# Side-chain replacements in an antibody Fv modelled against an acyl carrier protein

The target is an acyl carrier protein from Flavobacteriaceae.

Target sequence: METEERYQKLKEIIKIYLPEDVSILEVTNESHFINELNINSANLVDIVLDVEDAFDITLENEDMDQMLTVNDALQIIQNKLDAK

Starting Fv, with heavy chain (HC) and light chain (LC) each numbered sequentially: VH: EVQLVESGPGLVKPSETLSLTCTVSRFKISDFVWTWIRQPPGKGLEWIGGIYGSGSTFYSSWAKSRVTISVDTSKNQFSLKLSSVTAADTAVYYCARYYSGGGGGPTTRLLWGQGTLVTVSS VL: DIQMTQSPSSLSASVGDRVTITCQSIKSYSDFRVGWYQQKPGKAPKLLIYEDDILKSGVPSRFSGSGSGTDFTLTISSLQPEDFATYYCAGKLSSSPPWTFGQGTKVEIK

Predicted starting complex, target first:
């Protein structure tokens, strides 16, 4: 899966969980899910489930603990896809 | 893997109590809102009620008199007890978890368990 | 409890037809939300549309949801053989967990 396709799929997932006052246009690779996008921990769990489904991968608890920014998520997804 | 698994006796005698447990993996039960749904064979889906992870319950009007839903945070489980069962209570029982929206409240999207058939028969 | 009426209870249609299924709440609520579920025999329900009109990832774009107030609609723009199923609407007030299902609509291919 190409880098741009992976990024767009992830952004489509993130958009669902953004608070009303945060626009998808504000999201960058460096955006922090909790601290900058105001995505709460319950919503982050739901993002993980949607990522697993969309990419047909499994994330472990260690992966979820290390998934702080959009770029972290992109790297974790790529690593799991490569391991397939 | 499956994150919600229903368990309990598949056969319950009339007038007794139906008791089911939903075992939850990957999620802290205290962080979410949980629900039970059933479907009698050949019939529609029927919402029973649910529970916040904090222990606050909510029930359909028919369930209030017969149903108790509870959580056990130490086992990461929530449960259903339905008293005084009849043949009409024969159904597939599903546990489920609400997905949250961007505002943090429960949405019209559920994460479903696999379902378990409970038969009420002598 | 929230009360909803789903119609029709069953329908027959040919492959390629546009199919419309409706749900109505008995009362008008400013914050009512609807989801649409598909169920095939022996399977748990599968989410198609939630929060009135959000298509779940992986669901074909021929499915769409619309509506507000008391009237909500699931549309299948071009019916396919795999769309043989029973469809349920589910309704709740926004942010409030109590839930109700419509009675279901069985879609049969003619």
């Amino acid at each position: 899966m190409e880098t741009e396709e992976r990024y767009q799929k992830l952004k489509e997932i993130i958009k669902i969980y953004l608070p009303e006052d945060v626009s998808i246009l504000e999201v960058t690779n460096e955006s922090h899910f909790i601290n900058e996008l105001n995505i709460n921990s319950a919503n982050l769990v739901d993002i993980v489930l949607d990522v697993e489904d969309a990419f047909d991968i499994t994330l472990e608890n260690e992966d979820m603990d290390q998934m702080l920014t959009v770029n972290d998520a992109l790297q974790i997804i790529q690593n799991k896809l490569d391991a397939k | 893997e499956v994150q919600l698994v229903e368990s309990g006796p598949g056969l319950v005698k009339p007038s007794e109590t139906l008791s089911l447990t939903c075992t939850v993996s990957r999620f802290k039960i205290s962080d979410f809102v949980w629900t039970w749904i059933r479907q009698p064979p050949g019939k529609g889906l029927e919402w029973i009620g649910g529970i916040y992870g904090s222990g606050s319950t909510f029930y359909s009007s028919w369930a209030k008199s017969r149903v108790t839903i509870s959580v056990d945070t130490s086992k990461n489980q929530f449960s259903l007890k339905l008293s005084s069962v009849t043949a009409a209570d024969t159904a597939v029982y599903y546990c489920a978890r609400y997905y949250s929206g961007g505002g943090g409240g429960p949405t019209t999207r559920l994460l479903w368990g696999q379902g378990t058939l409970v038969t009420v028969s002598s | 409890d929230i009360q909803m009426t789903q119609s029709p209870s069953s329908l027959s249609a040919s492959v390629g037809d546009r199919v419309t299924i409706t749900c109505q709440s008995i009362k008008s609520y400013s914050d009512f939300r609807v989801g649409w579920y598909q169920q095939k025999p022996g399977k748990a329900p599968k989410l198609l549309i939630y929060e009135d009109d959000i298509l779940k990832s992986g669901v074909p774009s021929r499915f769409s949801g619309s509506g507000s107030g008391t009237d909500f609609t699931l549309t299948i723009s071009s019916l396919q053989p795999e769309d043989f199923a029973t469809y349920y609407c589910a309704g709740k007030l926004s942010s409030s967990p109590p839930w109700t299902f419509g009675q279901g609509t069985k879609v049969e291919i003619k």

Every structure and effect described here is a computed prediction, and none rests on a binding measurement.

## The heavy-chain loops and the target's acidic face

The predicted outcome of the first trial, HC Arg26Trp/Arg97Ile, is a loss of binding. In the starting design, HC Arg26 of CDR-H1 forms a salt bridge with target Glu52 and a hydrogen bond to the backbone of target Leu59, while HC Arg97 of CDR-H3 pairs with target Asp46. The variant cannot be placed reliably on the target, plausibly because neither new side chain complements a carboxylate. The starting design remains the incumbent, the best design so far.

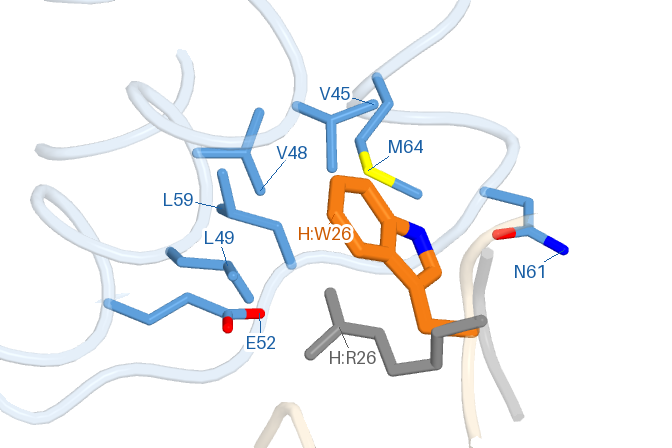
HC Arg26Trp, laid onto the earlier design's pose near target Glu52 and Leu59, with the old side chain gray, the new one orange and the target's residues blue. These views use one predicted model apiece and draw its polar contacts as dashes; the text counts only contacts that most of the models share.

Variant HC Tyr99His/Gly104Ser/Leu111Ile shows essentially no change in computed affinity. HC Tyr99 lies against target Asp46 and Leu49. Histidine keeps the former, gives up the latter, and both packs against and hydrogen-bonds to target Tyr17. HC Ser100 gains contacts too, while the other two replacements remain peripheral. Gains and losses may cancel, and the variant is not retained.

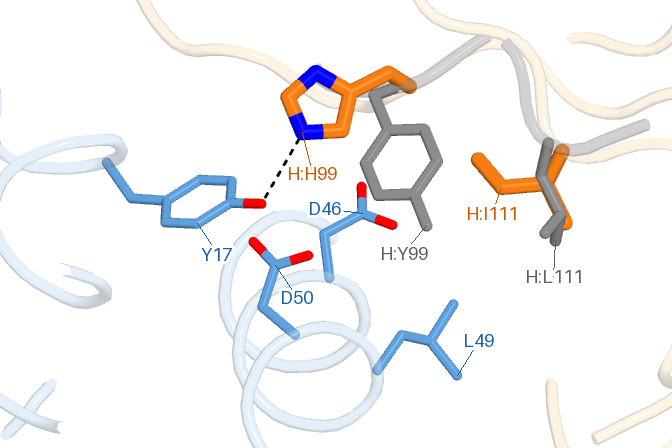
HC Tyr99His/Leu111Ile with target Tyr17, Asp46, Leu49 and Asp50.

If HC Arg97Thr/Ser100Asp/Gly101Asp is introduced, the predicted verdict is severe impairment. In the incumbent, the backbones of HC Ser100 and Gly101 hydrogen-bond to target Asp46 and Asn43, respectively. The variant, which has no dependable pose, removes the arginine partner of target Asp46 and adds two negative charges nearby, so repulsion is a likely cause.

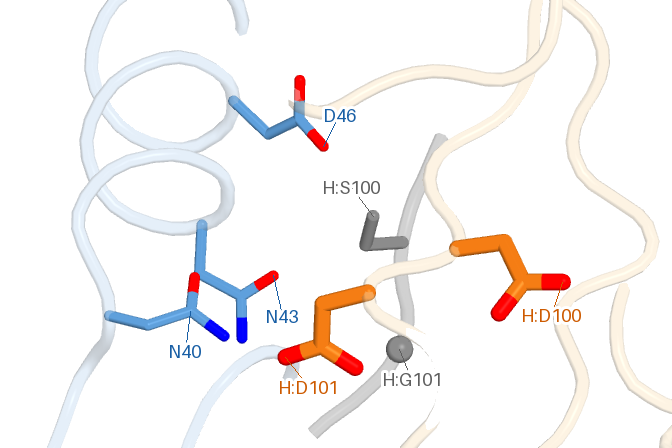
HC Ser100Asp/Gly101Asp, laid onto the earlier design's pose beside target Asn40, Asn43 and Asp46.

HC Arg97Ile/LC Tyr50Leu results in a large predicted loss of binding, again with no trustworthy pose. LC Tyr50, a framework residue, only grazes target Ile16, which makes the missing salt bridge to target Asp46 the stronger suspect. Every variant lacking HC Arg97 has fared poorly, although none changes it alone.

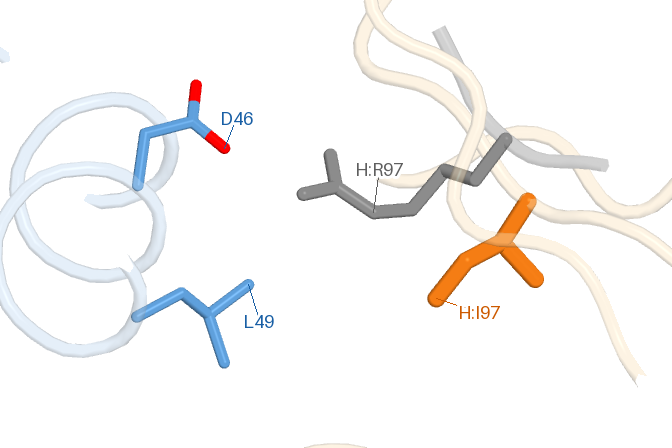
HC Arg97Ile with target Asp46 and Leu49.

For HC Phe27Leu/LC Tyr50Ala, computed affinity falls. The CDR-H1 phenylalanine spans target Val45 and Leu49, whereas leucine reaches only Val45, and HC Val2 takes up the contact with Leu49. The LC alanine loses the faint contact with target Ile16. Reduced hydrophobic coverage at either site could be responsible, and the incumbent stands.

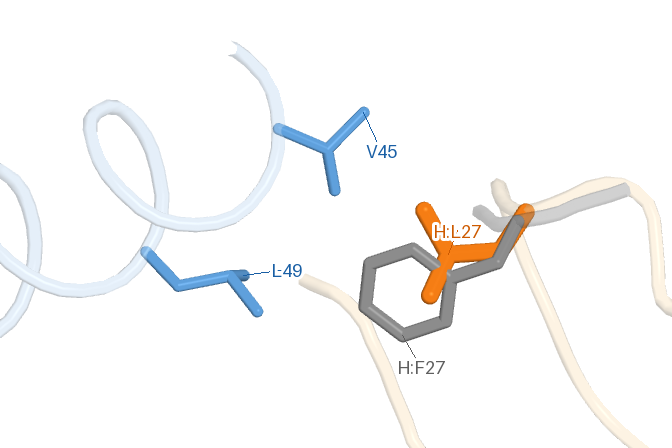
HC Phe27Leu with target Val45 and Leu49.

## The CDR-H3 glycines and neighbouring positions

Introducing HC Gly101Gln leaves predicted binding about where it was. The glycine's backbone hydrogen bond to target Asn43 gives way to light contacts between the glutamine and target Ile16, Tyr17 and Asn43. The site appears to have room for a flexible, neutral side chain, but the replacement is not adopted here.

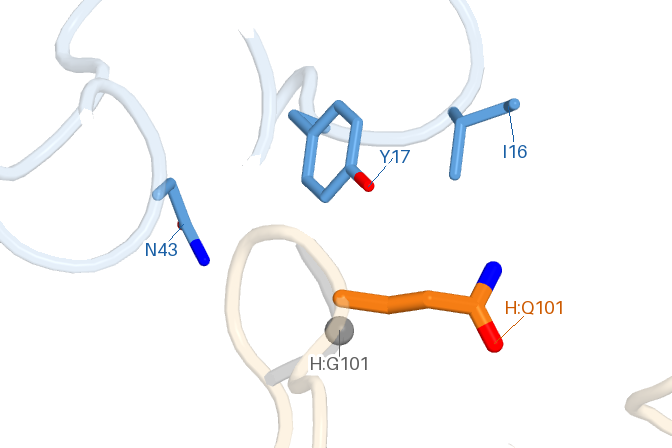
HC Gly101Gln with target Ile16, Tyr17 and Asn43.

The outcome of HC Trp34Tyr is a predicted gain in binding, and this variant becomes the incumbent. Neither residue at this CDR-H1 position touches the target consistently, and HC Phe27 even loses its contact with target Leu49. The contacts do not explain the gain, which may arise from packing within the Fv.

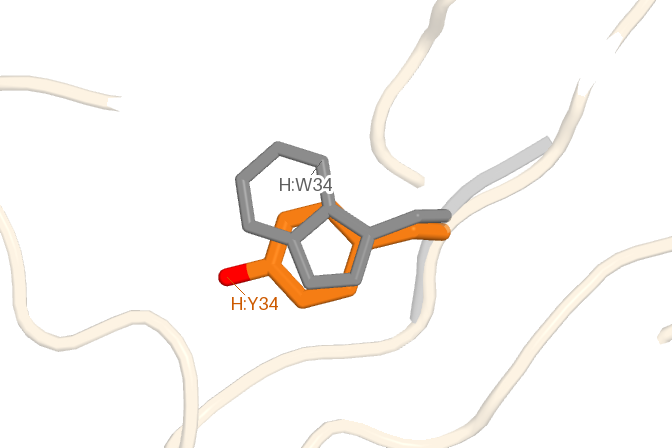
HC Trp34Tyr, with no target residue close enough to be drawn.

Variant HC Gly102Asp/Arg109Leu has a lower computed affinity and is set aside. HC Arg109 of CDR-H3 forms a salt bridge with target Asp50 and a hydrogen bond to target Tyr17, and leucine supplies neither. The aspartate, like the glycine before it, only brushes target Ile16, Leu18 and Pro19. HC Tyr99 shifts from target Asp46 to Tyr17, and HC Gly101 loses its bond to target Asn43. Either the lost charge pair or a disturbed loop could account for the decline.

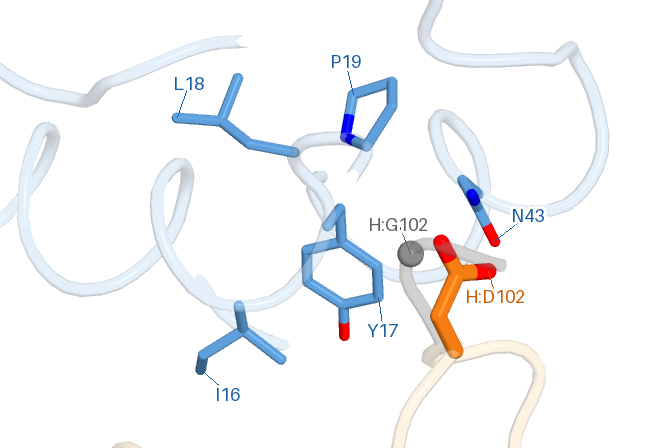
HC Gly102Asp with target Ile16, Tyr17, Leu18, Pro19 and Asn43.

## The light-chain edge and the adjoining CDR-H3

With LC Tyr50Trp, the modelled verdict is no real change. In the current incumbent the tyrosine already rests on target Ile16, and tryptophan does likewise. Either aromatic ring seems adequate for this aliphatic side chain, and tyrosine stays for now.

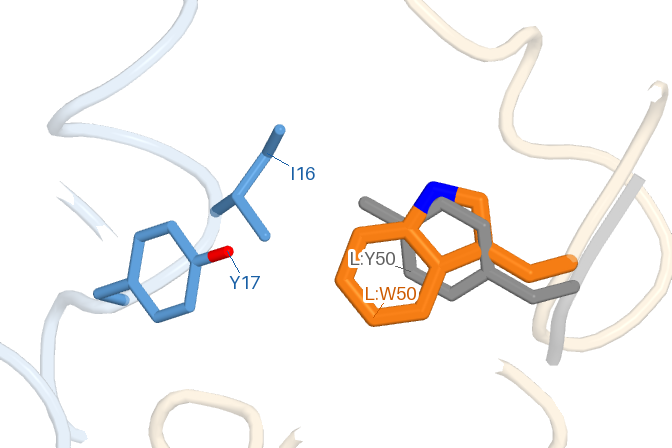
LC Tyr50Trp with target Ile16 and Tyr17.

HC Gly101Gln together with LC Tyr50Trp/Ser57Gly yields a predicted gain in binding, and all three replacements are carried forward. LC Trp50 keeps the contact with target Ile16, and the slight contact of LC position 57, in CDR-L2, moves from target Ala54 to Asp53. Backbone hydrogen bonds from HC positions 100 and 101 disappear, so the contacts offer no clear explanation. The first two replacements were each neutral alone, but the third has not been isolated and cannot simply be credited.

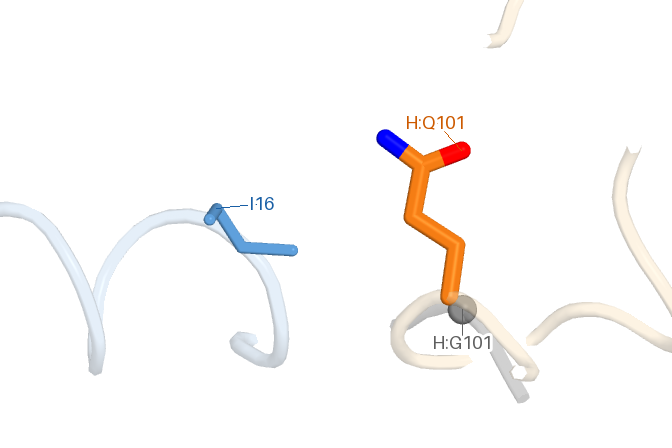
HC Gly101Gln with target Ile16.

Variant HC Phe27Val/Asp31Ser/Ser100Asp suffers a steep drop in computed affinity and has no reliable pose. In the incumbent, HC Phe27 covers target Val45, HC Asp31 grazes target Ala42, and HC Ser100 sits close to target Tyr17, Asn43 and Asp46. Both the loss of the ring and a new carboxylate near target Asp46 are credible causes.

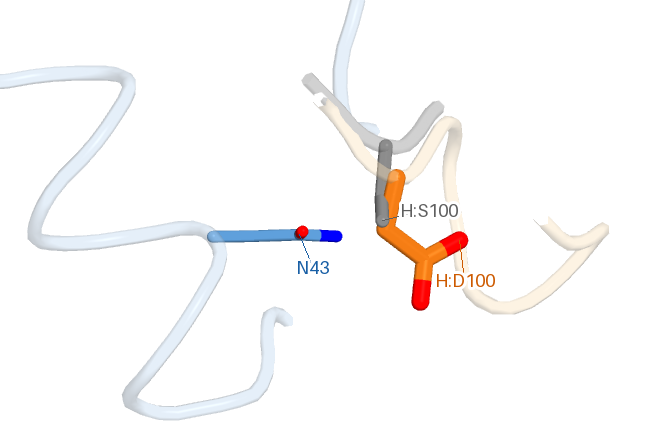
HC Ser100Asp with target Asn43.

## Positions around the helix bearing target Val45 and Leu49

If HC Tyr98Pro/Leu111Ile is introduced, binding is predicted to improve, giving a new incumbent. HC position 98 makes no lasting target contact with either residue, and position 111 merely skims target Leu49 with both. The differences lie nearby: HC Tyr99 now packs against target Leu49 while HC Gln3 ceases to, and HC Ser100 bonds to target Asp46 through both backbone and side chain. Proline may restrict CDR-H3 to a favourable shape, though the isoleucine may also contribute.

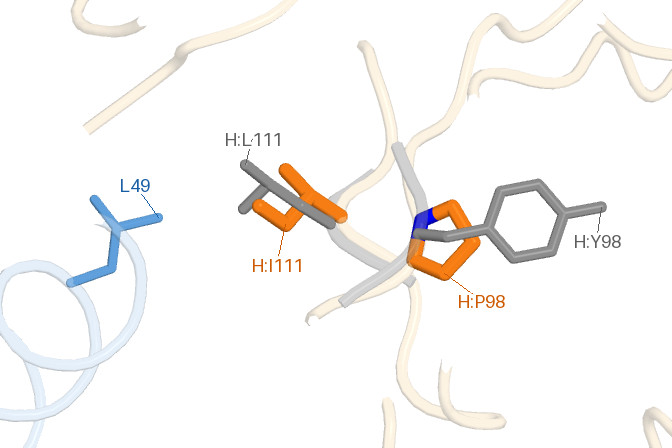
HC Tyr98Pro/Leu111Ile with target Leu49.

HC Phe58Tyr produces no real change in predicted binding and is not kept. This CDR-H2 position has no persistent contact with the target before or after, so the added hydroxyl presumably finds no partner there.

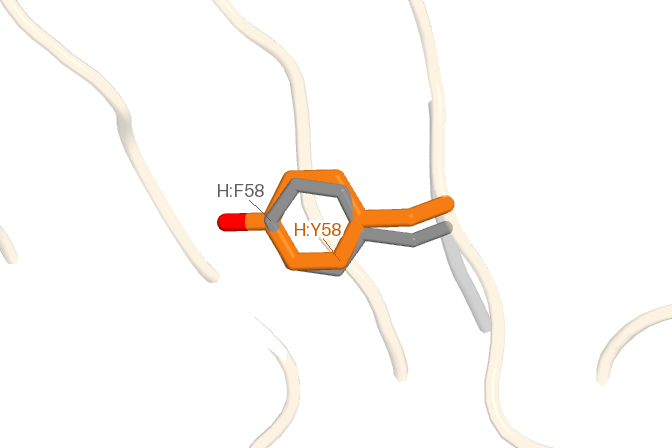
HC Phe58Tyr, with no target residue near enough to be shown.

For HC Phe27Val alone, computed affinity falls sharply. The phenylalanine packs against target Val45, and with valine the complex can no longer be modelled with confidence. A short, branched side chain probably cannot fill the space left by the ring. This replacement could by itself explain the earlier result for HC Phe27Val/Asp31Ser/Ser100Asp, which weakens that trial as evidence against HC Asp100.

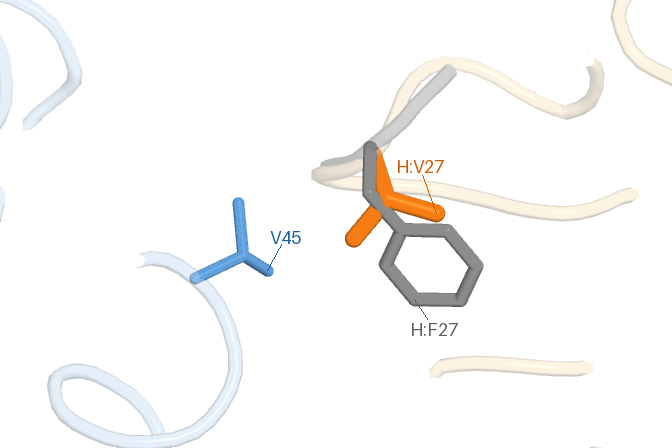
HC Phe27Val with target Val45.

## The CDR-H3 tip and its surroundings

The predicted verdict on HC Gly102Leu is severe impairment. In the incumbent, this glycine forms a backbone-to-backbone hydrogen bond with target Ile16, whereas the variant has no well-defined pose. So close an approach may leave no room for a side chain, or may need backbone angles that only glycine adopts readily. Both readings also fit the earlier decline with HC Asp102.

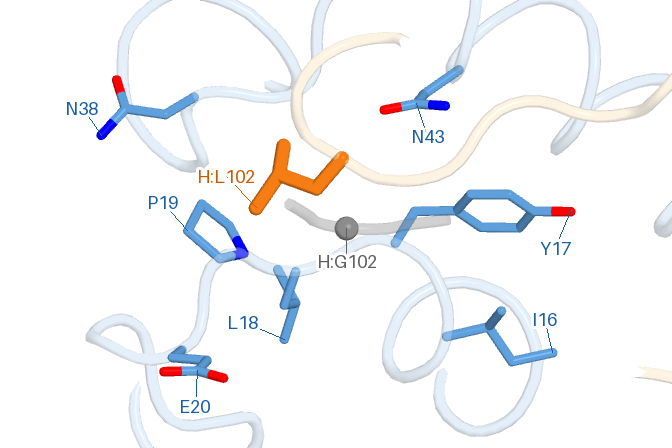
HC Gly102Leu with target Ile16, Tyr17, Leu18, Pro19 and Asn43.

The outcome of HC Thr107Ser/LC Gly57Ser is a predicted gain in binding, and the pair enters the incumbent, restoring the original LC serine. HC position 107 stays clear of the target, and LC position 57 still only brushes target Asp53. HC Ser100 acquires a hydrogen bond to the backbone of target Ala42, while HC Gln101 loses a backbone bond to target Asn43 that it had by this stage. A small adjustment of the loop is possible, but neither replacement can be singled out.

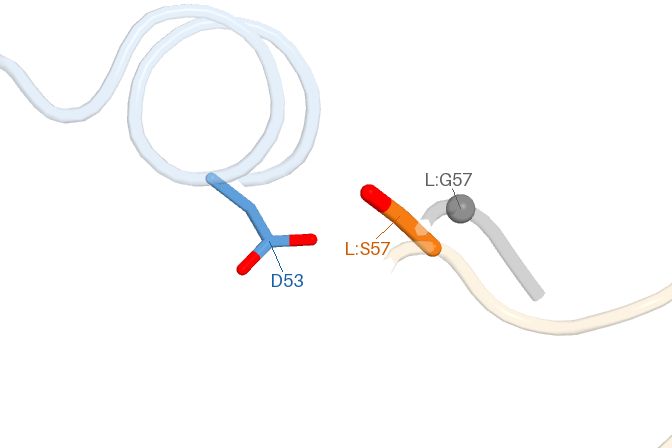
LC Gly57Ser with target Asp53.

Variant HC Gly103Met shows a large loss of computed affinity. The glycine lightly touches target Leu18 and Pro19, whereas methionine lies against target Glu20, and HC Ser100 loses its bond to target Ala42. A nonpolar side chain gains little beside a carboxylate, and its bulk may displace the loop, so glycine stays.

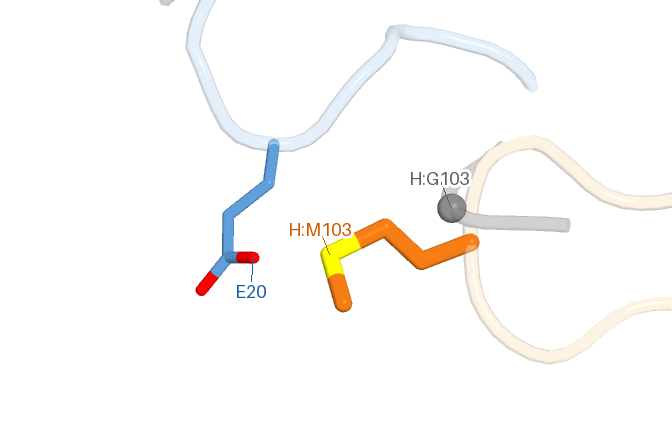
HC Gly103Met with target Glu20.

With HC Gln101Tyr/LC Leu93Arg, binding is predicted to be much impaired. Where the glutamine made only light contacts, tyrosine packs against target Ile16 and forms a backbone bond to target Asn43. However, HC Gly102 loses its bond to target Ile16, and HC Ser100 its bond to target Ala42. The ring may gain its contacts at its neighbours' expense, although an indirect effect of LC Arg93, in CDR-L3 and without stable target contact, cannot be excluded.

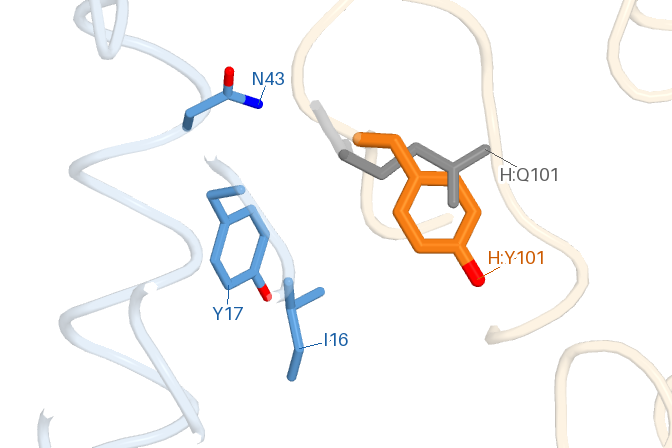
HC Gln101Tyr with target Ile16, Tyr17 and Asn43.

## What the target asks of a binder

The best design overall carries HC Trp34Tyr/Tyr98Pro/Gly101Gln/Thr107Ser/Leu111Ile and LC Tyr50Trp. It has a confidently modelled interface and is predicted to bind far better than the starting Fv.

Its sequence is: VH: EVQLVESGPGLVKPSETLSLTCTVSRFKISDFVYTWIRQPPGKGLEWIGGIYGSGSTFYSSWAKSRVTISVDTSKNQFSLKLSSVTAADTAVYYCARPYSQGGGGPSTRLIWGQGTLVTVSS VL: DIQMTQSPSSLSASVGDRVTITCQSIKSYSDFRVGWYQQKPGKAPKLLIWEDDILKSGVPSRFSGSGSGTDFTLTISSLQPEDFATYYCAGKLSSSPPWTFGQGTKVEIK

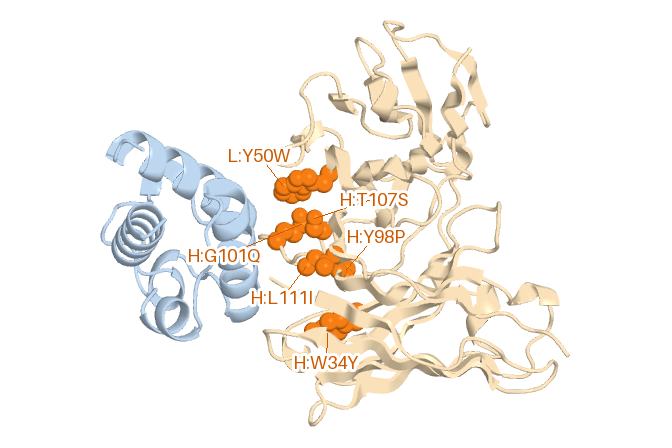
The whole final complex, with the target pale blue, the binder pale orange and the side chains that differ from the start shown as orange spheres.

The predictions favor positive charges opposite the target's acidic residues: HC Arg26 at Glu52, HC Arg97 at Asp46 and HC Arg109 at Asp50. These were only replaced alongside other residues, so their individual weights are uncertain. The neighbouring hydrophobic patch suits aromatic rings, with HC Phe27 and Phe32 on target Val45 and HC Tyr99, assisted by HC Val2, on target Leu49. Either tyrosine or tryptophan at LC position 50 can cover target Ile16.

In CDR-H3, the models favor a small hydrogen-bonding residue, HC Ser100, facing target Ala42, Asn43 and Asp46, followed by glycine or glutamine at HC position 101 and glycines at 102 and 103. They disfavor bulk at those two glycines, a small side chain at HC position 27 and, less certainly, loss of the arginines or added negative charge near target Asp46. The predicted gains come from variants that preserve these contact residues and mostly alter the positions around them.